# Reading a nanobody interface on L-rhamnose mutarotase

The starting design is a 114-residue nanobody set against helices and a loop of L-rhamnose mutarotase from the Terrabacteria group.

Target sequence: MTRVCFQLRIDPDRLDEYRHRHAAVWPEMLRELEASGRRNYSLFLRPDGLLIGYYETDSATASDAHLAQSRVAAIWEEYMADLFVGRSGRADQAAITLEEVFHLEDQLAELDQHHPHAGTTPPLDDSDPNEGER

Starting nanobody, numbered sequentially rather than by an antibody scheme: QVQLVESGGGLVQVGGSLRLSCVVSGSVSFGNSMGWYRQAPGKRREMVADINVRLGTFYAGSVKGRFTISRDNAKKTSYLQMNNVKPEDTGVYYCRLFSDTSYWGQGTQVTVSS

A model of the two together, with the target as the first chain:
């Protein structure tokens, strides 16, 4: 499982239009995103037009290939094309992938691997010298 | 084979109302989104209103509160109700259907006169 984060720029004069078109995305496009293997997919929009996208997938390469061949995705991109700064006609190719620098559960799992078995069979020190006075 | 036919254009006085219709014919799903666009002389074609299959609507700022888009899925028809029209609303109005591909109508002229 891979976490993907990316950014795009939306024309800041057209943010309300962007919001409206994403408030009720076409059912065919929703199903196509699911079929491409993208899960937990969210888009976040700053007031100045910076868009941050996040999703999880088993293969970003396979997901990208699926959407690149999708007729539904192509029509969606045509529908959205005029809302992006620097217009390329393919918004997904203008996206900048961001580097993951922290993931909490990965680091917690690493701690468990470095401290295995501490709670299952404690080395017994029931004669704990510090405990005897209380 | 697939045709989008606009009707209802014509001459309208400032402050008046006009209702445009777009009928979709042919072997095509009545789409994911249906939009109305306009082109004034010397300007680029711009989206005026859009309505999607989930009935989400969008309006350009210049027409918000004055125009209303609707769709009748059974009749494969989109409507644009234009109220309180202004001279800057003059132009050719096109409907657009986003379905298996993008389709355009031929356009209908709207002229707002003082």
């Amino acid at each position: 499982m891979t976490r993907v984060c990316f950014q795009l720029r939306i024309d800041p004069d057209r943010l309300d239009e962007y919001r409206h078109r994403h408030a009720a995305v076409w059912p065919e496009m929703l199903r196509e995103l699911e079929a491409s293997g993208r899960r937990n997919y969210s888009l976040f929009l700053r007031p100045d037009g910076l868009l941050i996208g996040y999703y999880e997938t088993d293969s970003a390469t396979a997901s990208d290939a699926h959407l690149a061949q999708s007729r539904v995705a192509a029509i969606w991109e045509e529908y959205m094309a005029d809302l992006f700064v620097g217009r390329s006609g393919r918004a997904d190719q203008a996206a900048i992938t961001l580097e993951e620098v922290f993931h909490l559960e990965d680091q917690l799992a690493e701690l468990d691997q470095h401290h295995p078995h501490a709670g299952t069979t404690p080395p017994l020190d029931d004669s704990d010298p510090n405990e005897g006075e209380r | 084979q697939v045709q989008l036919v606009e009707s209802g254009g014509g001459l309208v006085q400032v402050g008046g109302s006009l209702r445009l219709s777009c009928v979709v014919s042919g072997s095509v799903s009545f789409g994911n989104s249906m939009g109305w666009y306009r082109q004034a002389p010397g300007k680029r074609r711009e989206m005026v209103a859009d309505i999607n299959v989930r009935l989400g609507t969008f309006y350009a700022g210049s027409v918000k509160g004055r125009f209303t888009i609707s769709r009748d899925n059974a009749k494969k028809t989109s409507y644009l109700q234009m109220n309180n029209v202004k001279p800057e609303d003059t132009g050719v109005y096109y409907c657009r259907l986003f379905s298996d591909t993008s389709y355009w109508g031929q356009g209908t002229q709207v002229t707002v006169s003082s």

The binder's CDR1 meets the target's Trp26, Glu28 and Tyr79. CDR2 spreads over Asp16, Glu17, His20 and the Ala24–Pro27 stretch, and also hydrogen-bonds to Tyr79. In CDR3, Phe98 rests against the target's Trp26, Ile75 and Tyr79, while Arg96 forms a salt bridge with its Glu78.

All structures and effects here come from computer predictions, not experiments. Each candidate is built on and compared with the baseline, the best design so far.

## 1. What follows from F30Y/V53Y?

Prediction: The pair is expected to help and becomes the baseline. Binder Val53 touches only the target's Pro27, whereas tyrosine also covers Ala24. Position 30 makes no lasting contact either way. The broader ring at 53 is a plausible source of the gain, but the changes are not separated.

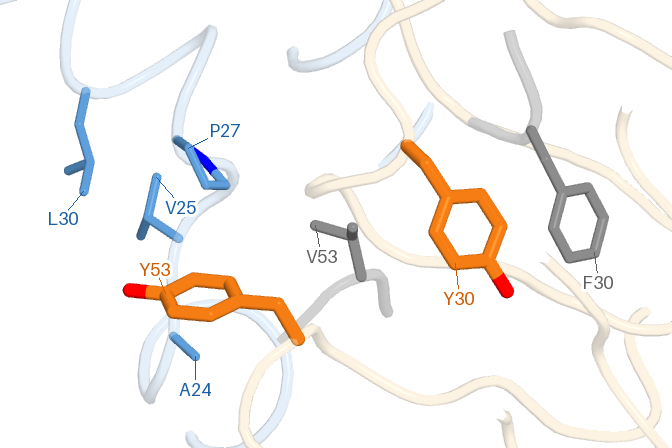
V53Y and F30Y near the target's Ala24, Val25 and Pro27, with old side chains gray, new ones orange and target residues blue. Dashes in these pictures mark polar contacts in a single prediction; only those that persist from model to model count as bonds in the text.

## 2. How does Y53M fare?

Prediction: It is predicted to impair binding, so tyrosine stays. Methionine keeps the target's Pro27 but lets go of Ala24, and binder Asn32 loses its hydrogen bonding to the target's Glu28. A flexible chain probably covers this loop less well than a flat ring.

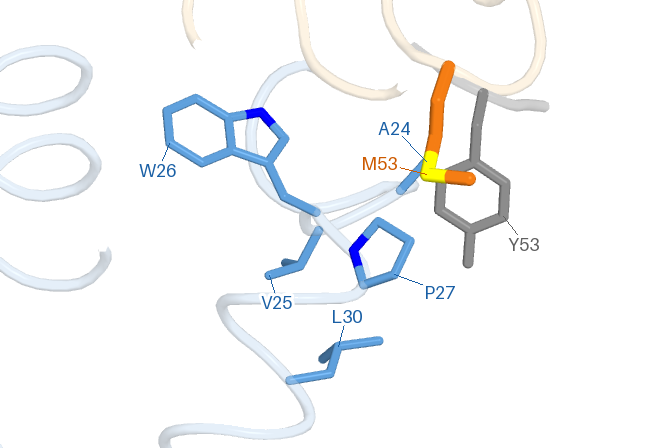
Y53M beside the target's Ala24–Pro27 stretch.

## 3. What does V28I/R54K do?

Prediction: This candidate is predicted to be helpful and is carried forward. Binder position 28 stays off the target, and Lys54 lies against the target's Ala24 as arginine does, with the same charge. The contacts do not explain the gain.

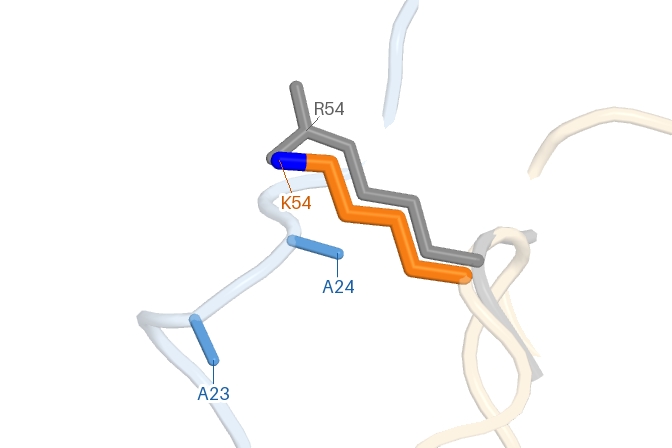
R54K near the target's Ala23 and Ala24.

## 4. What comes of T101G?

Prediction: The change is predicted to improve binding and joins the baseline. Both residues only graze the target's Arg71 and Ile75, so removing a branched side chain may simply let CDR3 settle. Elsewhere, binder Ser33 gains a hydrogen bond to the target's Tyr79 and Tyr30 reaches Pro27, although Asn32 loses bonding to Glu28.

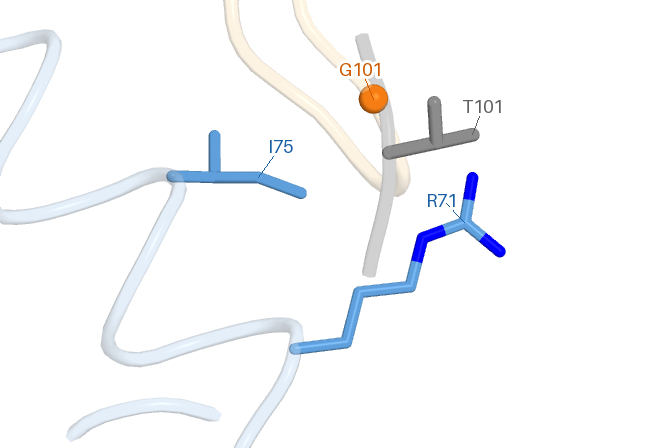
T101G beside the target's Arg71 and Ile75.

## 5. How does S29R/F98T compare?

Prediction: It is expected to hurt badly and is dropped. Binder Arg29 turns a glancing contact with the target's Glu28 into a salt bridge. However, Phe98 spans the target's Trp26, Ile75, Glu78 and Tyr79, and threonine reaches only Trp26 and Tyr79. Binder Ser102 also loses its hydrogen bond to Glu78. The missing ring is the likelier cause, though it is not tested alone.

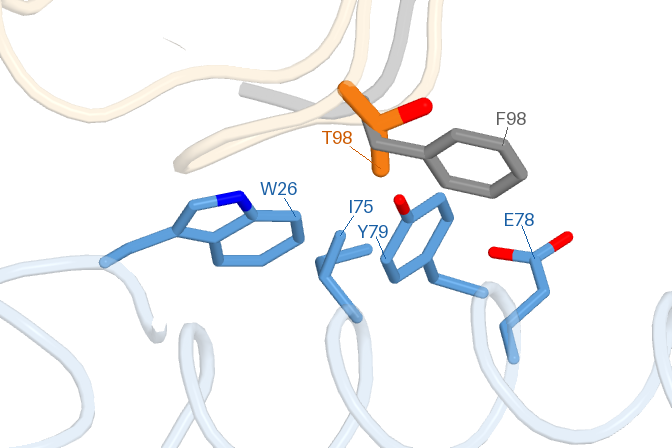
F98T among the target's Trp26, Ile75, Glu78 and Tyr79.

## 6. What is the effect of T57I?

Prediction: Isoleucine is predicted to be harmful, and threonine remains. Either just brushes the target's His20, so the change may trade a useful polar group for hydrophobic surface with little to bury against. Binder Asn52 also slips from the target's Ala24.

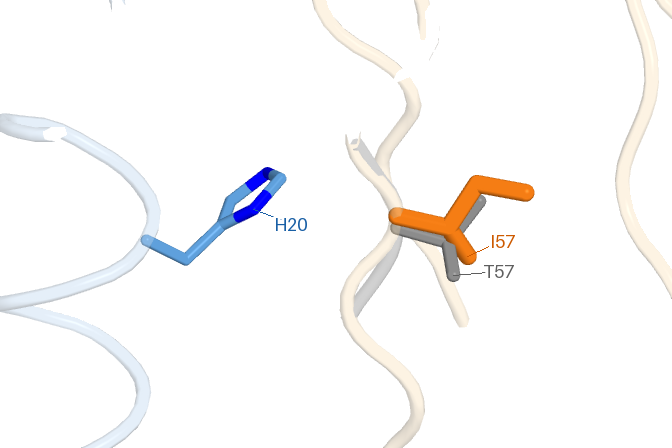
T57I near the target's His20.

## 7. Where does F98L/G101E lead?

Prediction: The pair is predicted to impair binding severely, leaving the baseline in place. Binder Glu101 gains a salt bridge with the target's Arg71, but Leu98, like threonine, misses Ile75 and Glu78. Hydrophobicity alone seems insufficient at 98, although giving up Gly101 may contribute.

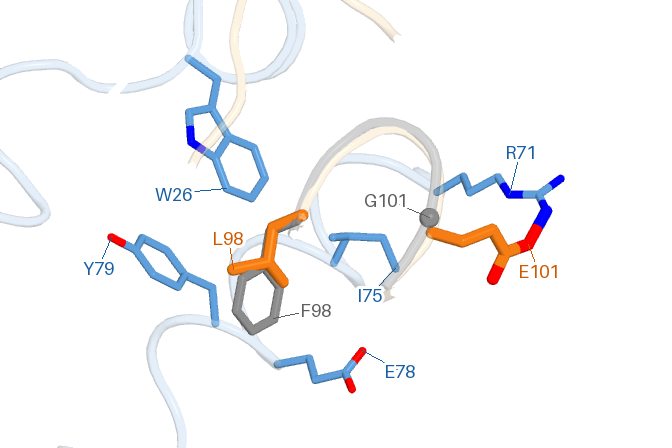
F98L and G101E with the target's Trp26, Arg71, Ile75, Glu78 and Tyr79.

## 8. What happens with Y53R/F58Y?

Prediction: This candidate is expected to hurt and is set aside. Binder Arg53 hydrogen-bonds to the target's backbone at Ala24 and Val25 but lacks tyrosine's contact with Trp26. Tyr58 keeps phenylalanine's target partners, Asp16, Glu17 and His20, while binder Phe98 withdraws from Ile75 and Glu78. Either change could be responsible.

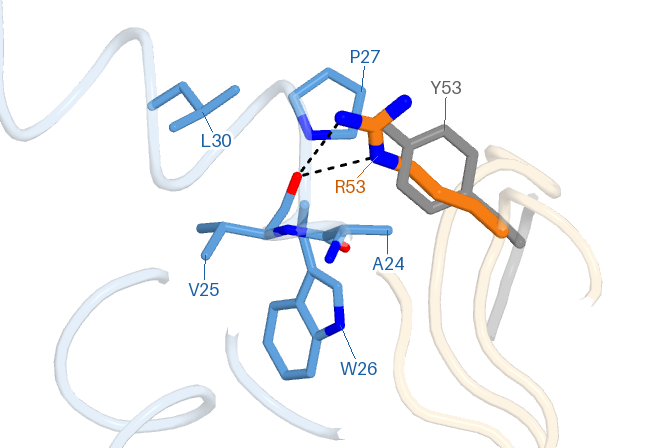
Y53R along the target's Ala24–Pro27 stretch.

## 9. How does S102G turn out?

Prediction: It is predicted to be very harmful, so serine is kept. The hydroxyl of binder Ser102 can donate a hydrogen bond to the target's Glu78; with glycine that bond disappears, leaving only faint contact with Ile75 and Glu78. The lost bond probably matters, and glycine may also loosen CDR3.

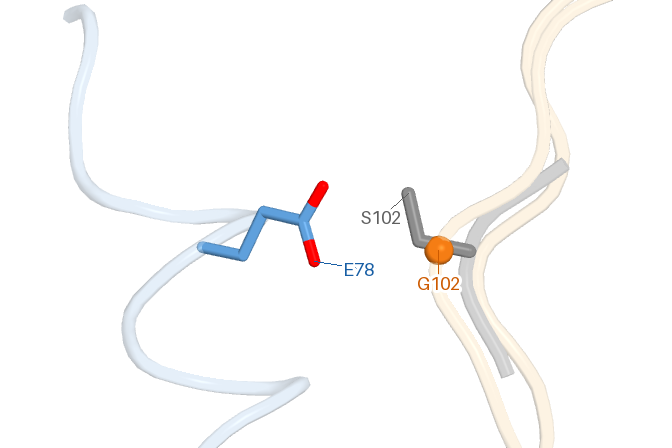
S102G next to the target's Glu78.

## 10. What does Y30N bring?

Prediction: The change is predicted to be harmless but no gain, and the baseline stands. Binder Tyr30 leans on the target's Pro27, whereas asparagine only skims Glu28. That ring contact appears dispensable.

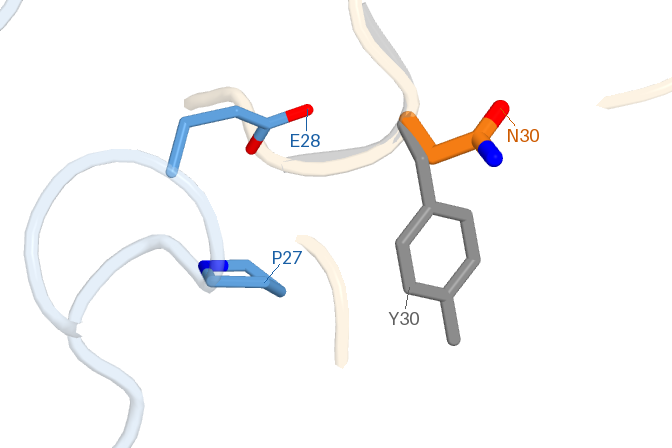
Y30N near the target's Pro27 and Glu28.

## 11. What results from S33Q/G101A?

Prediction: The pair is expected to make little difference and is not adopted. Like serine, binder Gln33 touches and hydrogen-bonds to the target's Trp26 and Tyr79, so a longer polar chain seems able to do the same job. Ala101, like glycine, hardly meets the target's Arg71 and Ile75.

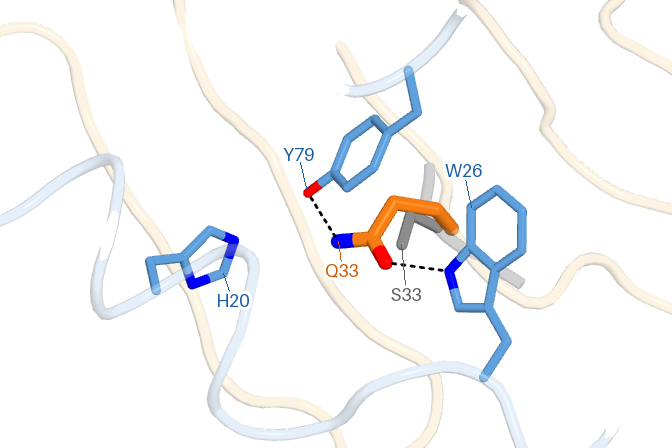
S33Q with the target's His20, Trp26 and Tyr79.

## 12. How does R96N perform?

Prediction: Asparagine is predicted to impair binding, so arginine stays. Short and uncharged, binder Asn96 cannot replace the salt bridge to the target's Glu78 and finds no other partner. Nothing else shifts, which points to that bridge as the cause.

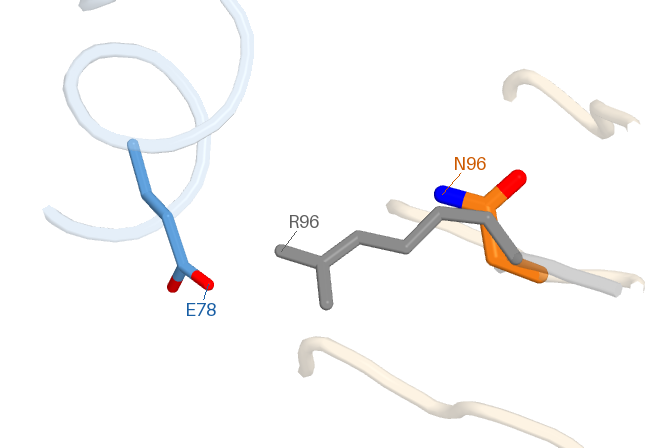
R96N beside the target's Glu78.

## 13. What follows from G31I?

Prediction: It is predicted to be harmless, without displacing the baseline. The backbone hydrogen bond from binder Gly31 to the target's Glu28 goes, and isoleucine has no persistent contact. Binder Asn32 picks up a bond to Glu28, which may compensate.

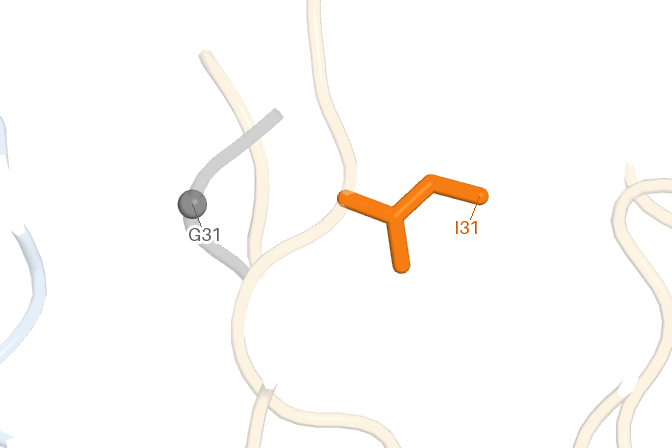
G31I, with the old binder laid onto the new pose and no target residue close enough to draw.

## 14. What does T57I/D100E do?

Prediction: The combination is expected to hurt and is discarded. Binder position 100 bonds to the target's Arg71 through its backbone, which either acid can do. Ile57 again only brushes the target's His20. Since T57I alone is predicted to be harmful, it could account for the result.

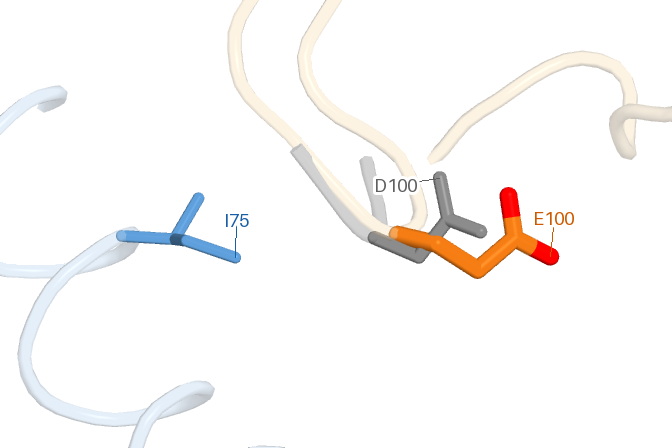
D100E near the target's Ile75.

## 15. How does Y30Q/T57N compare?

Prediction: No real change in binding is expected, so the baseline is retained. Binder Gln30 keeps contact with the target's Pro27 and adds a backbone hydrogen bond to Glu28. Asn57, like threonine, sits at the fringe of the target's His20, consistent with a preference for polar residues there.

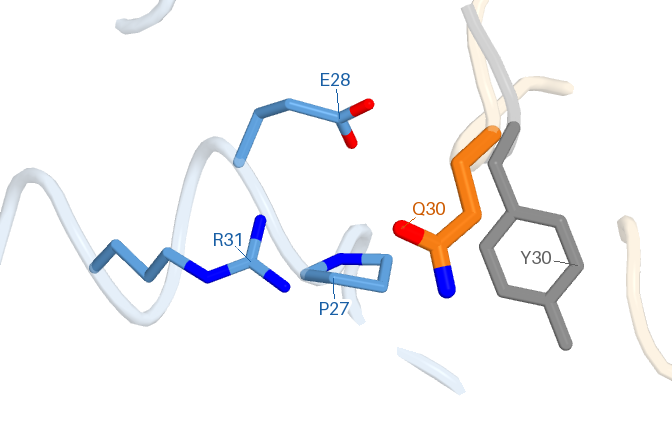
Y30Q with the target's Pro27, Glu28 and Arg31.

## 16. What comes of S29N/Y53F?

Prediction: This candidate is predicted to be harmful and is not kept. Binder Asn29 loses serine's fleeting contact with the target's Glu28. Phe53 still covers Ala24 and Pro27 but no longer Trp26. Tyrosine's hydroxyl may matter, but S29N is not ruled out, and the Trp26 contact also vanishes in the neutral candidates 11 and 13.

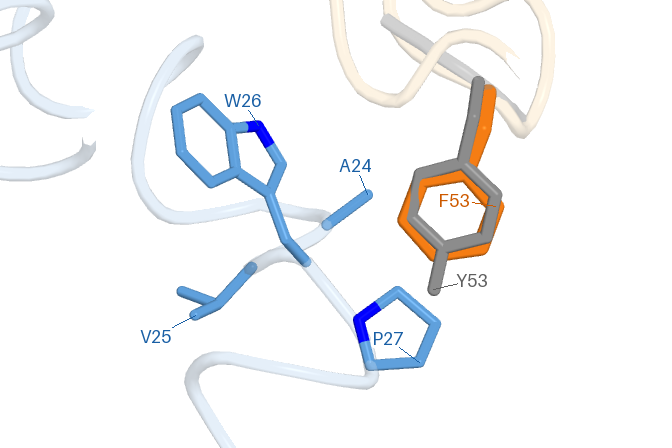
Y53F beside the target's Ala24–Pro27 stretch.

## What the target wants

The best design is candidate 4, carrying V28I/F30Y/V53Y/R54K/T101G. It is predicted to bind far better than the start, with a confidently modelled interface.

Final sequence: QVQLVESGGGLVQVGGSLRLSCVVSGSISYGNSMGWYRQAPGKRREMVADINYKLGTFYAGSVKGRFTISRDNAKKTSYLQMNNVKPEDTGVYYCRLFSDGSYWGQGTQVTVSS

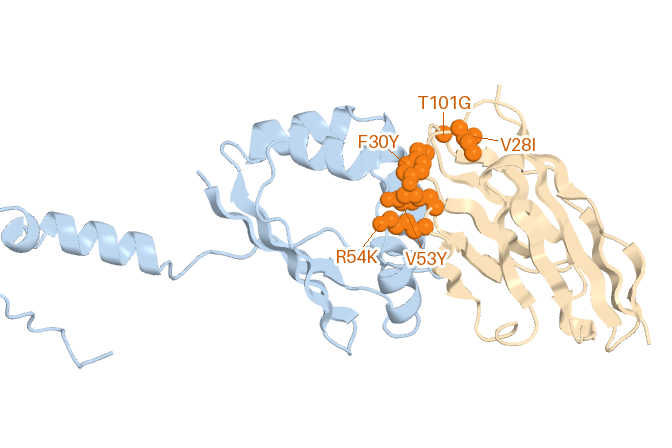
The final complex, target pale blue and binder pale orange, with side chains that differ from the start as orange spheres.

The predictions favor a binder that engages the target's Glu78 twice over, with a long, positive side chain at 96 and a serine hydroxyl at 102. They also favor rings: Tyr53 over the target's Ala24–Pro27 stretch, and Phe98 across Trp26, Ile75, Glu78 and Tyr79, though the evidence at 98 comes from paired changes.

Binder position 33 suits a hydrogen-bonding residue facing the target's Trp26 and Tyr79. Position 101 appears to prefer a tiny residue and 57 a polar one, while 30 and 31 are forgiving. Binder Asp50, bonded to the target's His20 and Tyr79, and Phe58, against Asp16, Glu17 and His20, also carry the interface, but the first is never varied and the second never alone.

The predictions argue against shrinking Phe98, replacing Tyr53, putting isoleucine at 57 or removing either link from 96 and 102 to the target's Glu78. New salt bridges at the edges do not rescue candidates that give up the central ring.